# Designing a minibinder for an Exiguobacterium phospholipase D-like protein

The target is a phospholipase D-like protein from Exiguobacterium.

Target sequence: MVLKSRITESESSIVLSVAAGQTIHLIEKCFVHAHPISNGYNYTPTKYITFRQANGGVMNKIYNIDRTFPIEMKSWEKEINQFDIPENIKKELTMYITSRYKDFDFDKAPKYKFYLLRLLCELPNNPHPPSNNAGGWYYDLKDLKESTGVVNTIKKSK

Starting binder sequence: SLEEIIRELKRILYNLEEEGASVDNEIKEAESSGEDGEELERLKARLRAINRAIRILDQILSILEAMERRLSQ

Folding the sequences together gives this model.
């Protein structure tokens, strides 16, 4: 069909990028991420997430965000048991939470937002920002995949 | 012990990353609402300080972890 006319497809999809220097190993092992539900965590919803590692912010994997849900940490075990999710995922959540309590605690808010993740792809090109900073940033998926090193955030005005 | 020092340093780094995420979001909200430029600059300065502290502490942690590996051999 001629009218499909070589629409230059924007292969871009927005990827949320968060700093996870100390929790990256838990994220990779359990396929879970969590942050406090508080005023300081108002991320734009995205289908994809990646994590900036310590010492430069390399992002070597992109994940699908399959589900998110809040958990009241005082009753986390009861809440997880009530979720309609597979038992293996309940085990991964339990492993994440118990390991995180051991090392870092959940003391910044009564509730945390949990993300269930599924690996979308690895990034062997090891994209990284010019300078790693804390906070939530947004990248174009294509830019992350095609970078030969330094990658820049989406520069669109709001 | 060295192990305890490493554990505490990791907790400090984790807390700095979370504080930085909070400050970064405050900056974004202030920019979108057109808030006072002086307050915005204070938030930006705070975030720069947090990010500098993270970079320095990451380097120290790397040194301590290398030392721990040598002592366990």
């Amino acid at each position: 069909m001629v009218l499909k006319s070589r629409i230059t497809e924007s292969e871009s999809s927005i990827v949320l990028s968060v700093a996870a220097g100390q929790t990256i190993h838990l994220i990779e092992k359990c396929f879970v991420h969590a942050h406090p539900i508080s005023n300081g965590y108002n991320y734009t919803p995205t289908k994809y997430i990646t994590f900036r590692q310590a010492n430069g912010g390399v992002m070597n994997k992109i994940y699908n965000i399959d589900r998110t849900f809040p958990i009241e940490m005082k009753s986390w075990e009861k809440e997880i048991n009530q979720f309609d999710i597979p038992e293996n995922i309940k085990k991964e959540l339990t492993m994440y939470i118990t390991s995180r309590y051991k090392d870092f605690d959940f003391d910044k808010a009564p509730k945390y937002k949990f993300y269930l993740l599924r690996l979308l792809c690895e990034l062997p090109n090891n994209p990284h920002p010019p300078s790693n900073n804390a906070g939530g940033w947004y990248y174009d998926l294509k830019d992350l995949k095609e970078s030969t090193g330094v990658v820049n955030t989406i520069k669109k005005s709001k | 012990s060295l192990e305890e020092i490493i554990r505490e340093l990791k907790r400090i780094l984790y807390n700095l990353e979370e504080e930085g995420a909070s400050v970064d979001n405050e900056i974004k909200e202030a920019e979108s609402s057109g808030e006072d430029g002086e307050e915005l600059e204070r938030l930006k300065a705070r975030l720069r300080a947090i990010n500098r502290a993270i970079r320095i502490l990451d380097q120290i942690l790397s040194i301590l972890e290398a030392m721990e590996r040598r002592l366990s051999q």

Nothing here comes from experiment: the structures and the effects on binding are all computed predictions.

## Along the first helix

Q: Binder Arg11 rests against target Phe104 and hydrogen-bonds to the backbone of target Asp103, while binder Lys10 only grazes target Gln22 and Phe104. What does K10I+R11N do?

A: Computed binding goes down sharply, so the starting design remains the baseline. Ile10 grazes target Gln22, and Asn11 hardly reaches Phe104 and makes no bond to Asp103. Hydrogen bonds to target Tyr41 and Asn133 also disappear, although binder Asp58 gains one to the backbone of target Asn55. Losing arginine's reach may be the cause, but this design cannot separate the two changes.

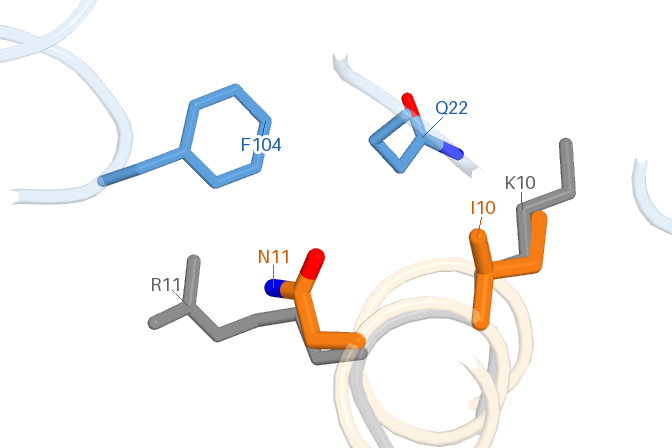
K10I+R11N near target Gln22 and Phe104, with the old binder laid onto the new pose; old side chains are gray, new ones orange and target residues blue. The close-ups each come from a single predicted structure, whose polar contacts are dashed; the text goes by what most predictions agree on, which may be fewer bonds.

Q: Farther along the helix, binder Asp24 lies against Gly135 in a target loop. How does D24T fare?

A: Computed binding stays about level, and the change is not kept. Thr24 hydrogen-bonds to the backbone of target Ala134, and both it and binder Lys28 meet target Trp137. Hydrogen bonds to target Gly21 and Tyr41 are lost, so gains and losses may cancel.

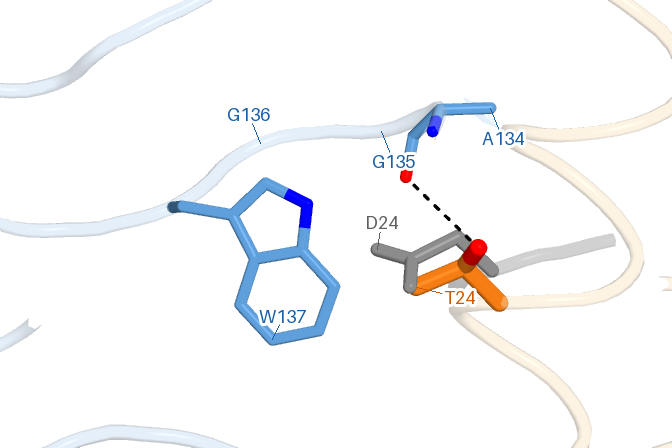
D24T beside target Ala134, Gly135, Gly136 and Trp137.

Q: Binder Lys28 hydrogen-bonds to the backbone of target Gly136, and binder Glu29 to target Asn42. What follows when K28Q+E29S removes both charges?

A: The pair is predicted to be harmless, but brings no gain and is set aside. Gln28 only brushes target Gly136 and Ser29 has no lasting contact, while binder Lys10 settles against target Gln22. The lost hydrogen bonds seem to be worth little, perhaps because water can replace them.

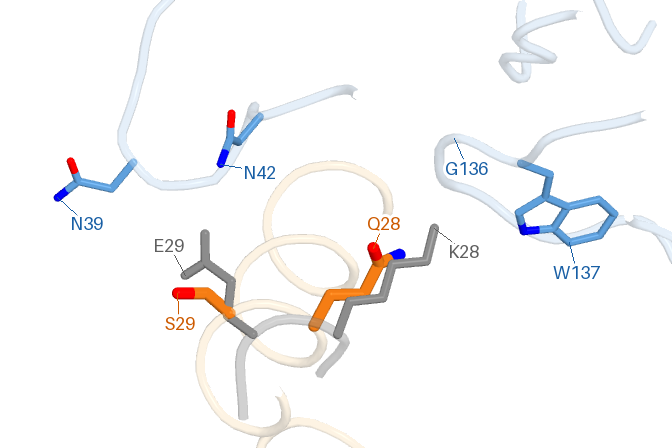
K28Q+E29S with target Asn39, Asn42, Gly136 and Trp137.

## The middle of the first helix and its surroundings

Q: Binder Glu17 touches target Ala19 and hydrogen-bonds to the backbone of target Gly21. What happens with E17L?

A: Computed binding goes down steeply, and the baseline stands. The binder can no longer be placed on the target with confidence, so there are no new contacts to read. A carboxylate can accept a hydrogen bond from a backbone amide and a leucine side chain cannot, which suggests that this site needs a polar partner.

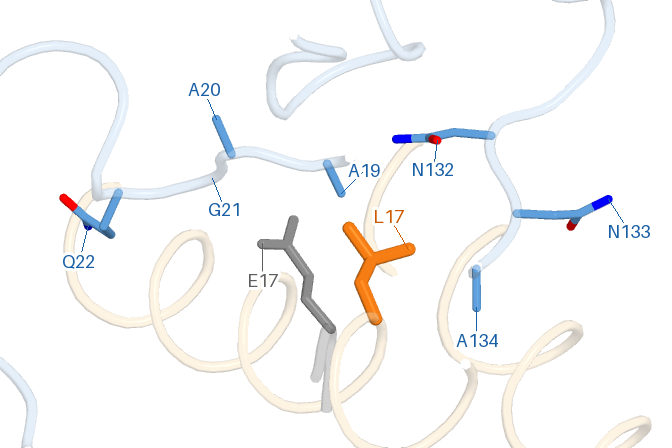
E17L among target Ala19 to Gln22 and Asn132 to Ala134.

Q: Binder Glu18 forms a salt bridge with target Arg100, lies against target Pro36 and hydrogen-bonds through its backbone to target Tyr41. What does reversing its charge with E18R do?

A: The change is predicted to be harmful and is dropped. Arg18 fits against target Pro36, Tyr41 and Lys108, but brings its positive charge close to those of Arg100 and Lys108, making repulsion a likely cause. Binder Glu17 also loses its bond to target Gly21, and new contacts from binder Lys10 and Asp58 apparently do not compensate.

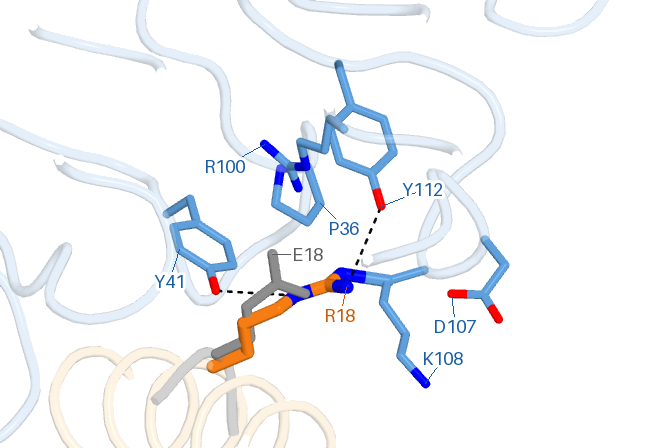
E18R with target Pro36, Tyr41, Arg100 and Lys108.

Q: Binder Leu13 leans on target Gln22, a helical turn from where Glu17 meets target Ala19 and Gly21. What comes of L13K+E17K?

A: Computed binding goes far down, no reliable pose emerges, and the baseline is unchanged. As with E17L, losing the glutamate could be enough to explain this, though Lys13 may contribute.

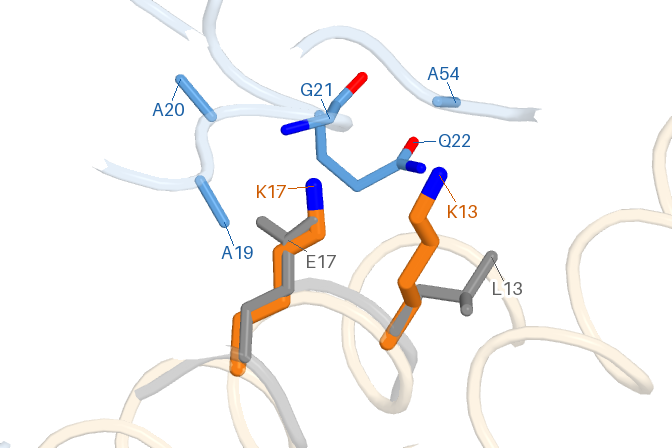
L13K+E17K laid onto the earlier design's pose, near target Ala19 to Gln22 and Ala54.

Q: E18D keeps the charge but shortens the binder side chain that reaches target Pro36 and Arg100. How does this design compare?

A: It makes little difference to computed binding, so Glu18 stays. Asp18 gives up the salt bridge, hydrogen-bonds to target Tyr41 and touches target Lys108, while binder Asp58 picks up target Ala54 and Asn55. Taken with E18R, this suggests that a charge suited to the basic patch matters more than one particular salt bridge.

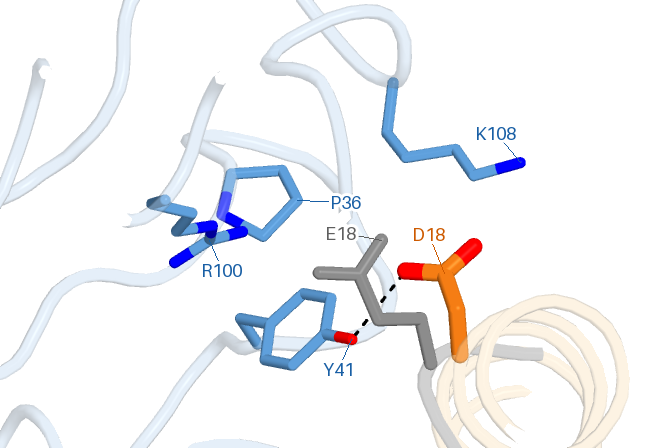
E18D with target Pro36, Tyr41, Arg100 and Lys108.

Q: The methyl group of binder Ala21 sits against target Tyr41. What is the effect of A21R?

A: It is predicted to be very harmful, and alanine is retained. No dependable pose is found. A plausible inference is that the helix lies too close to the target here to make room for a long, charged side chain.

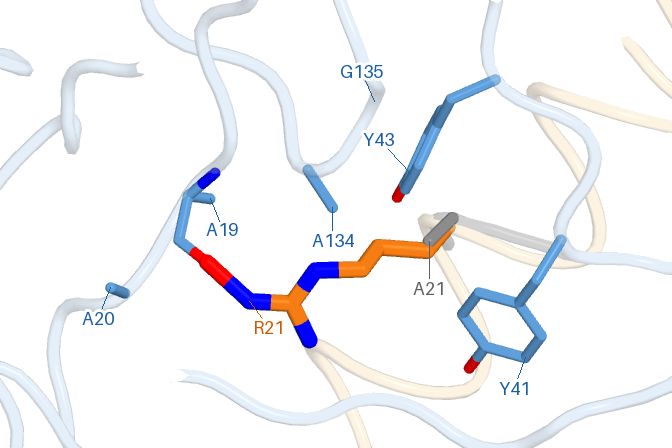
A21R amid target Ala19, Ala20, Tyr41, Tyr43, Ala134 and Gly135.

## Both helices, near target Gln22, Asn55 and Phe104

Q: Binder Leu13 contacts target Gln22, and Asp58, on the binder's second helix, skims target Gln22, Ala54 and Asn55. Where does L13V+D58S lead?

A: Computed binding goes down by a large margin, and neither change is kept. Val13 still meets target Gln22, while Ser58 has no persistent contact. These small differences do not explain so large an effect. Valine and serine are both mediocre helix formers, which might play a part.

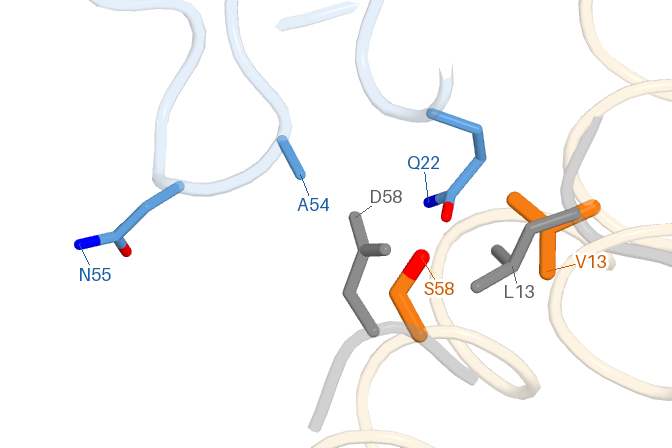
L13V+D58S near target Gln22, Ala54 and Asn55.

Q: Binder Ser62, also on the second helix, makes only glancing contact with target Asn55. What about S62N?

A: Computed binding goes up, and this design becomes the baseline. Asn62 hydrogen-bonds to target Asn55. Its amide extends farther than serine's hydroxyl and can both donate and accept, which probably lets it engage this loop residue.

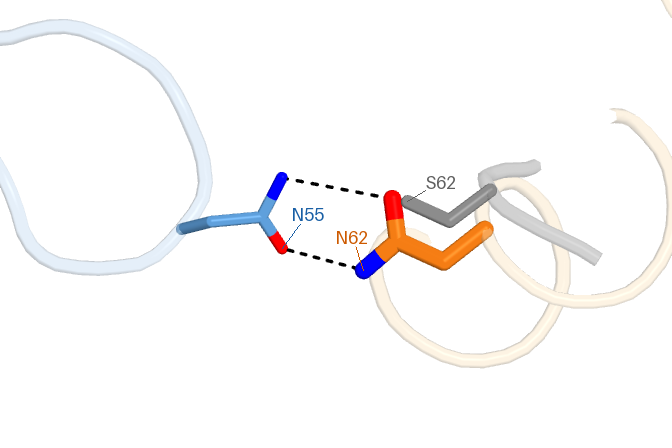
S62N beside target Asn55.

Q: Binder Tyr14 nestles among target Gln22, Thr23, Arg100 and Phe104 and hydrogen-bonds to Arg100. Binder Glu18 pairs with the same arginine and touches target Pro36. How does Y14K+E18D turn out?

A: The pair is predicted to be strongly harmful and is discarded, with the binder's placement left uncertain. E18D alone is tolerated in the starting design, so suspicion falls on Lys14, which removes a ring and would put a positive charge beside target Arg100. The two changes could also act together.

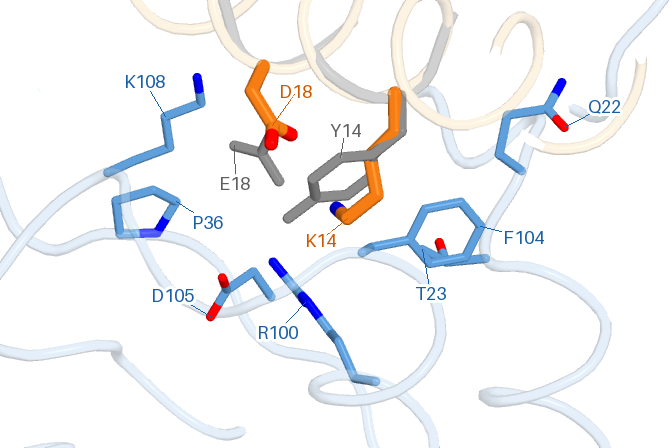
Y14K+E18D laid onto the earlier design's pose, with target Gln22, Thr23, Pro36, Arg100 and Phe104.

Q: Binder Asn15 hydrogen-bonds to target Lys108. What does N15Y bring?

A: Computed binding goes down a long way, so Asn15 stays. Tyr15 loses the bond and merely brushes target Phe104, Asp105 and Asp107, while binder Glu18 comes against target Lys108. Tyrosine may be too large to settle beside this polar loop.

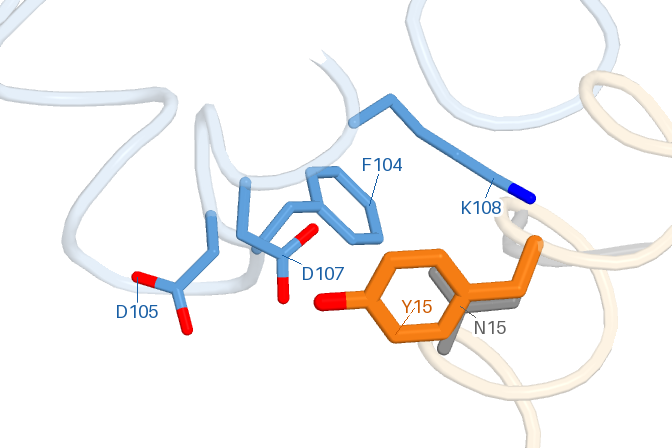
N15Y by target Phe104, Asp105, Asp107 and Lys108.

Q: Binder Lys10 lightly touches target Gln22 and Phe104, and binder Asp58 does the same with target Gln22, Ala54 and Asn55. What is the result of K10R+D58N?

A: The pair is predicted to be helpful, and both changes join S62N in the baseline. Arg10 now rests on target Gln22, Asn58 keeps the same faint contacts, and binder Lys28 gains contact with target Trp137. Closer packing by arginine or the removal of a negative charge could be responsible; neither change is tested alone.

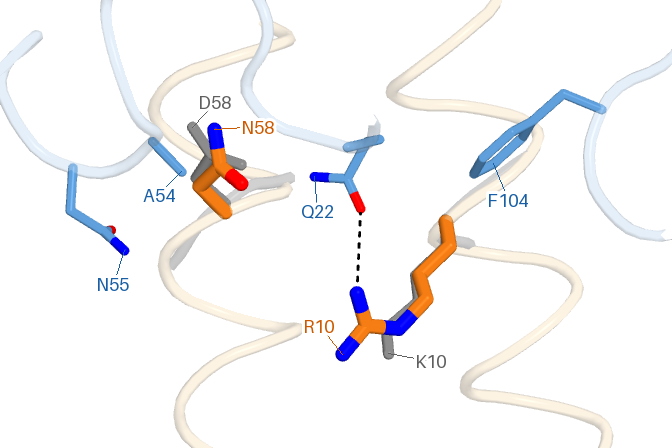
K10R+D58N with target Gln22, Ala54, Asn55 and Phe104.

Q: Binder Asn15 and Asn62 hydrogen-bond to target Lys108 and Asn55, respectively. What happens with N15G+N62Y?

A: Computed binding goes down, and both asparagines remain. Neither new residue holds a steady contact, and binder Glu18 lies against target Lys108, near the like charge of target Asp107. The lost bonds are a likely cause, and glycine may also loosen the helix.

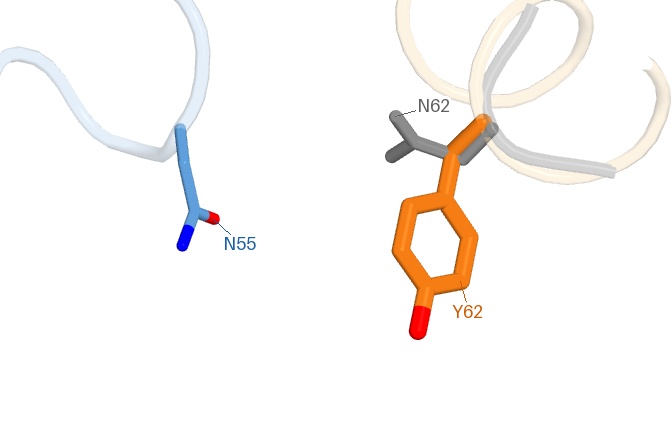
The N62Y change beside target Asn55.

## Back along the first helix

Q: The ring of binder Tyr14 lies among target Gln22, Thr23, Arg100 and Phe104, and the residue hydrogen-bonds to Arg100. How does Y14H fare?

A: Computed binding goes up, and His14 is carried forward. It keeps the same neighbors and a hydrogen bond to target Arg100. Meanwhile, binder Arg11 trades its bond to the backbone of target Asp103 for a salt bridge with target Asp105. The smaller ring may permit that rearrangement, though its own contacts do not explain the gain.

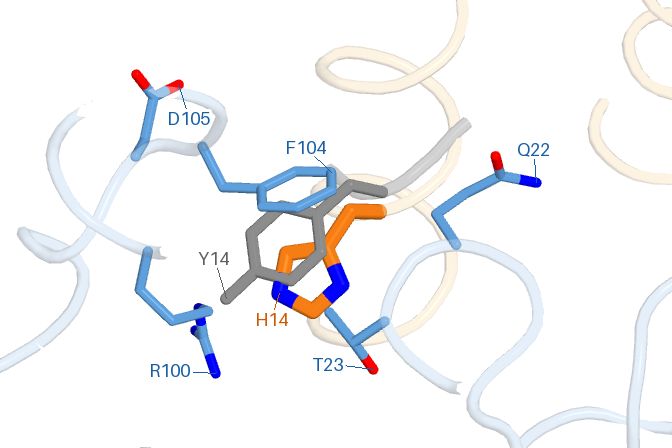
Y14H among target Gln22, Thr23, Arg100, Phe104 and Asp105.

Q: In this baseline, binder Leu13 touches target Gln22 and binder Ser22 touches target Tyr41. What does L13V+S22T do?

A: It is predicted to be harmful and is not adopted. Val13 keeps its contact, but Thr22 only skims target Gly40 and Tyr41. Binder Lys28 leaves target Trp137, while contacts appear with target Ala20 and Asn133. Both new side chains branch next to the backbone, which may suit the helix poorly.

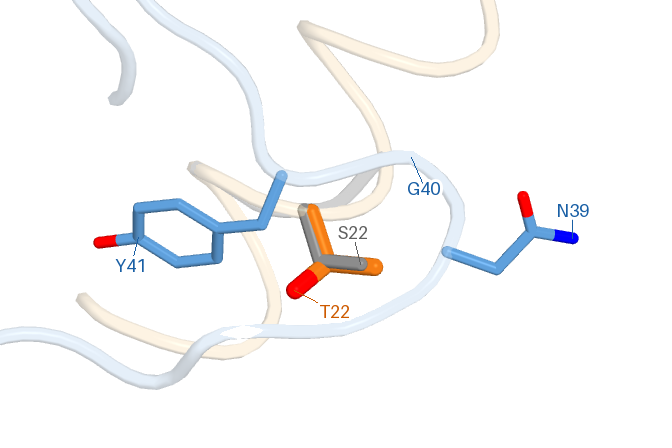
The S22T change near target Asn39, Gly40 and Tyr41.

Q: Binder Asn15 now hydrogen-bonds to target Asp105 and lies against target Lys108. What follows from N15H?

A: Computed binding is essentially unchanged, and the baseline holds. His15 still meets Lys108 but lacks the Asp105 bond. Binder Arg11 switches from target Asp105 back to the Asp103 backbone, and binder His14 loses touch with target Thr23. The loop seems to accept alternative polar arrangements, and histidine may fit where the larger tyrosine does not.

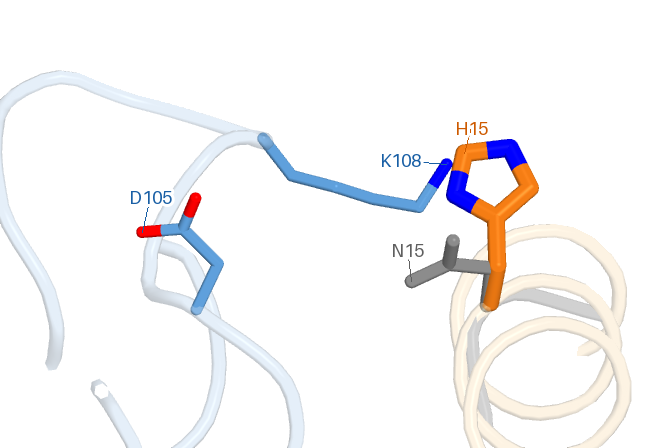
N15H with target Asp105 and Lys108.

Q: Binder Arg11 lies along target Phe104 and Asp105 and forms a salt bridge with the latter. How much does R11K matter?

A: The change is predicted to be harmless, with no gain, so Arg11 stays. Lys11 keeps the Phe104 contact without the salt bridge. A long, positive side chain that reaches this target ring may be sufficient.

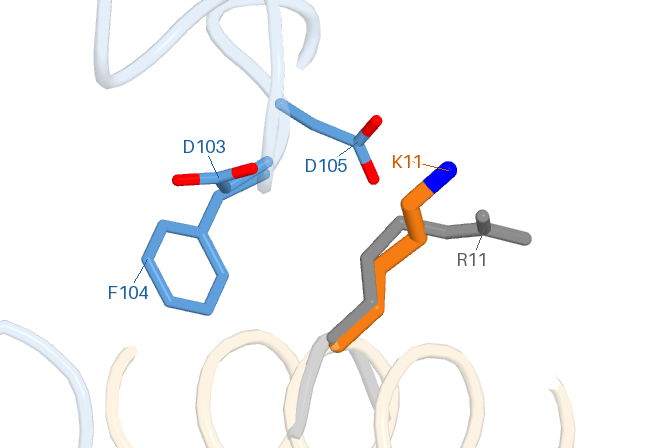
R11K beside target Asp103, Phe104 and Asp105.

Q: Binder Leu13 rests on target Gln22, while binder Lys28 bonds to the backbone of target Gly136 and touches Trp137. What comes of L13G+K28R?

A: Computed binding goes down, and the pair is dropped. Gly13 scarcely reaches target Gln22, which binder His14 also loses. Arg28 bonds instead to the backbone of target Asn42, and contacts appear elsewhere with target Ala20 and Asn133. Since position 28 tolerates glutamine in an earlier pair, the glycine is the likelier cause, though it is not isolated here.

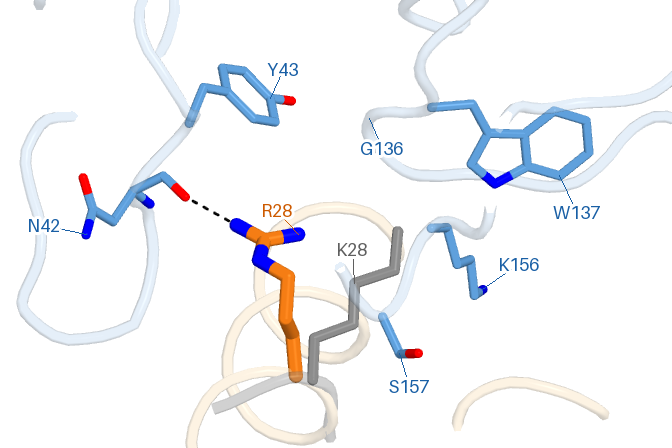
The K28R change near target Asn42, Tyr43, Gly136 and Trp137.

## The whole interface

The best design carries K10R+Y14H+D58N+S62N. Its computed binding is far above that of the start, and its interface is predicted with confidence.

Final binder sequence: SLEEIIRELRRILHNLEEEGASVDNEIKEAESSGEDGEELERLKARLRAINRAIRILNQILNILEAMERRLSQ

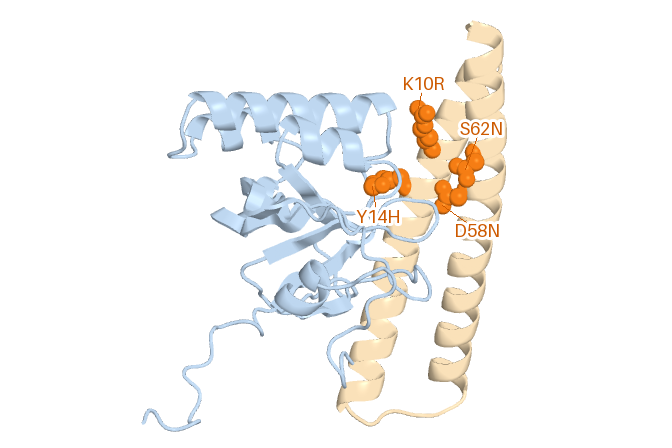
The final complex, with the target pale blue, the binder pale orange and the side chains that differ from the start as orange spheres.

The predictions favor an interface carried by the middle of the binder's first helix. Position 14 suits a ring that can hydrogen-bond to target Arg100, with histidine ahead of tyrosine. Position 17 favors glutamate facing the backbone of target Gly21, position 18 either acidic residue near target Arg100 and Lys108, and position 21 a small alanine against target Tyr41.

Around this center, they favor arginine or lysine at binder position 11 against target Phe104, and asparagine or histidine at 15. Binder Leu13 appears worth keeping, although it is only ever changed in pairs. On the second helix, Asn62 adds a hydrogen bond to target Asn55, and binder Asn58 is favored together with Arg10. Binder positions 24, 28 and 29 allow some polar substitutions.

In the binder, the predictions argue against leucine at 17, arginine at 18 or 21, and tyrosine at 15. With less certainty, because these come in pairs, they also discourage lysine at 14 or 17, a short side chain at 11, and glycine or valine within the contacting stretch of the first helix.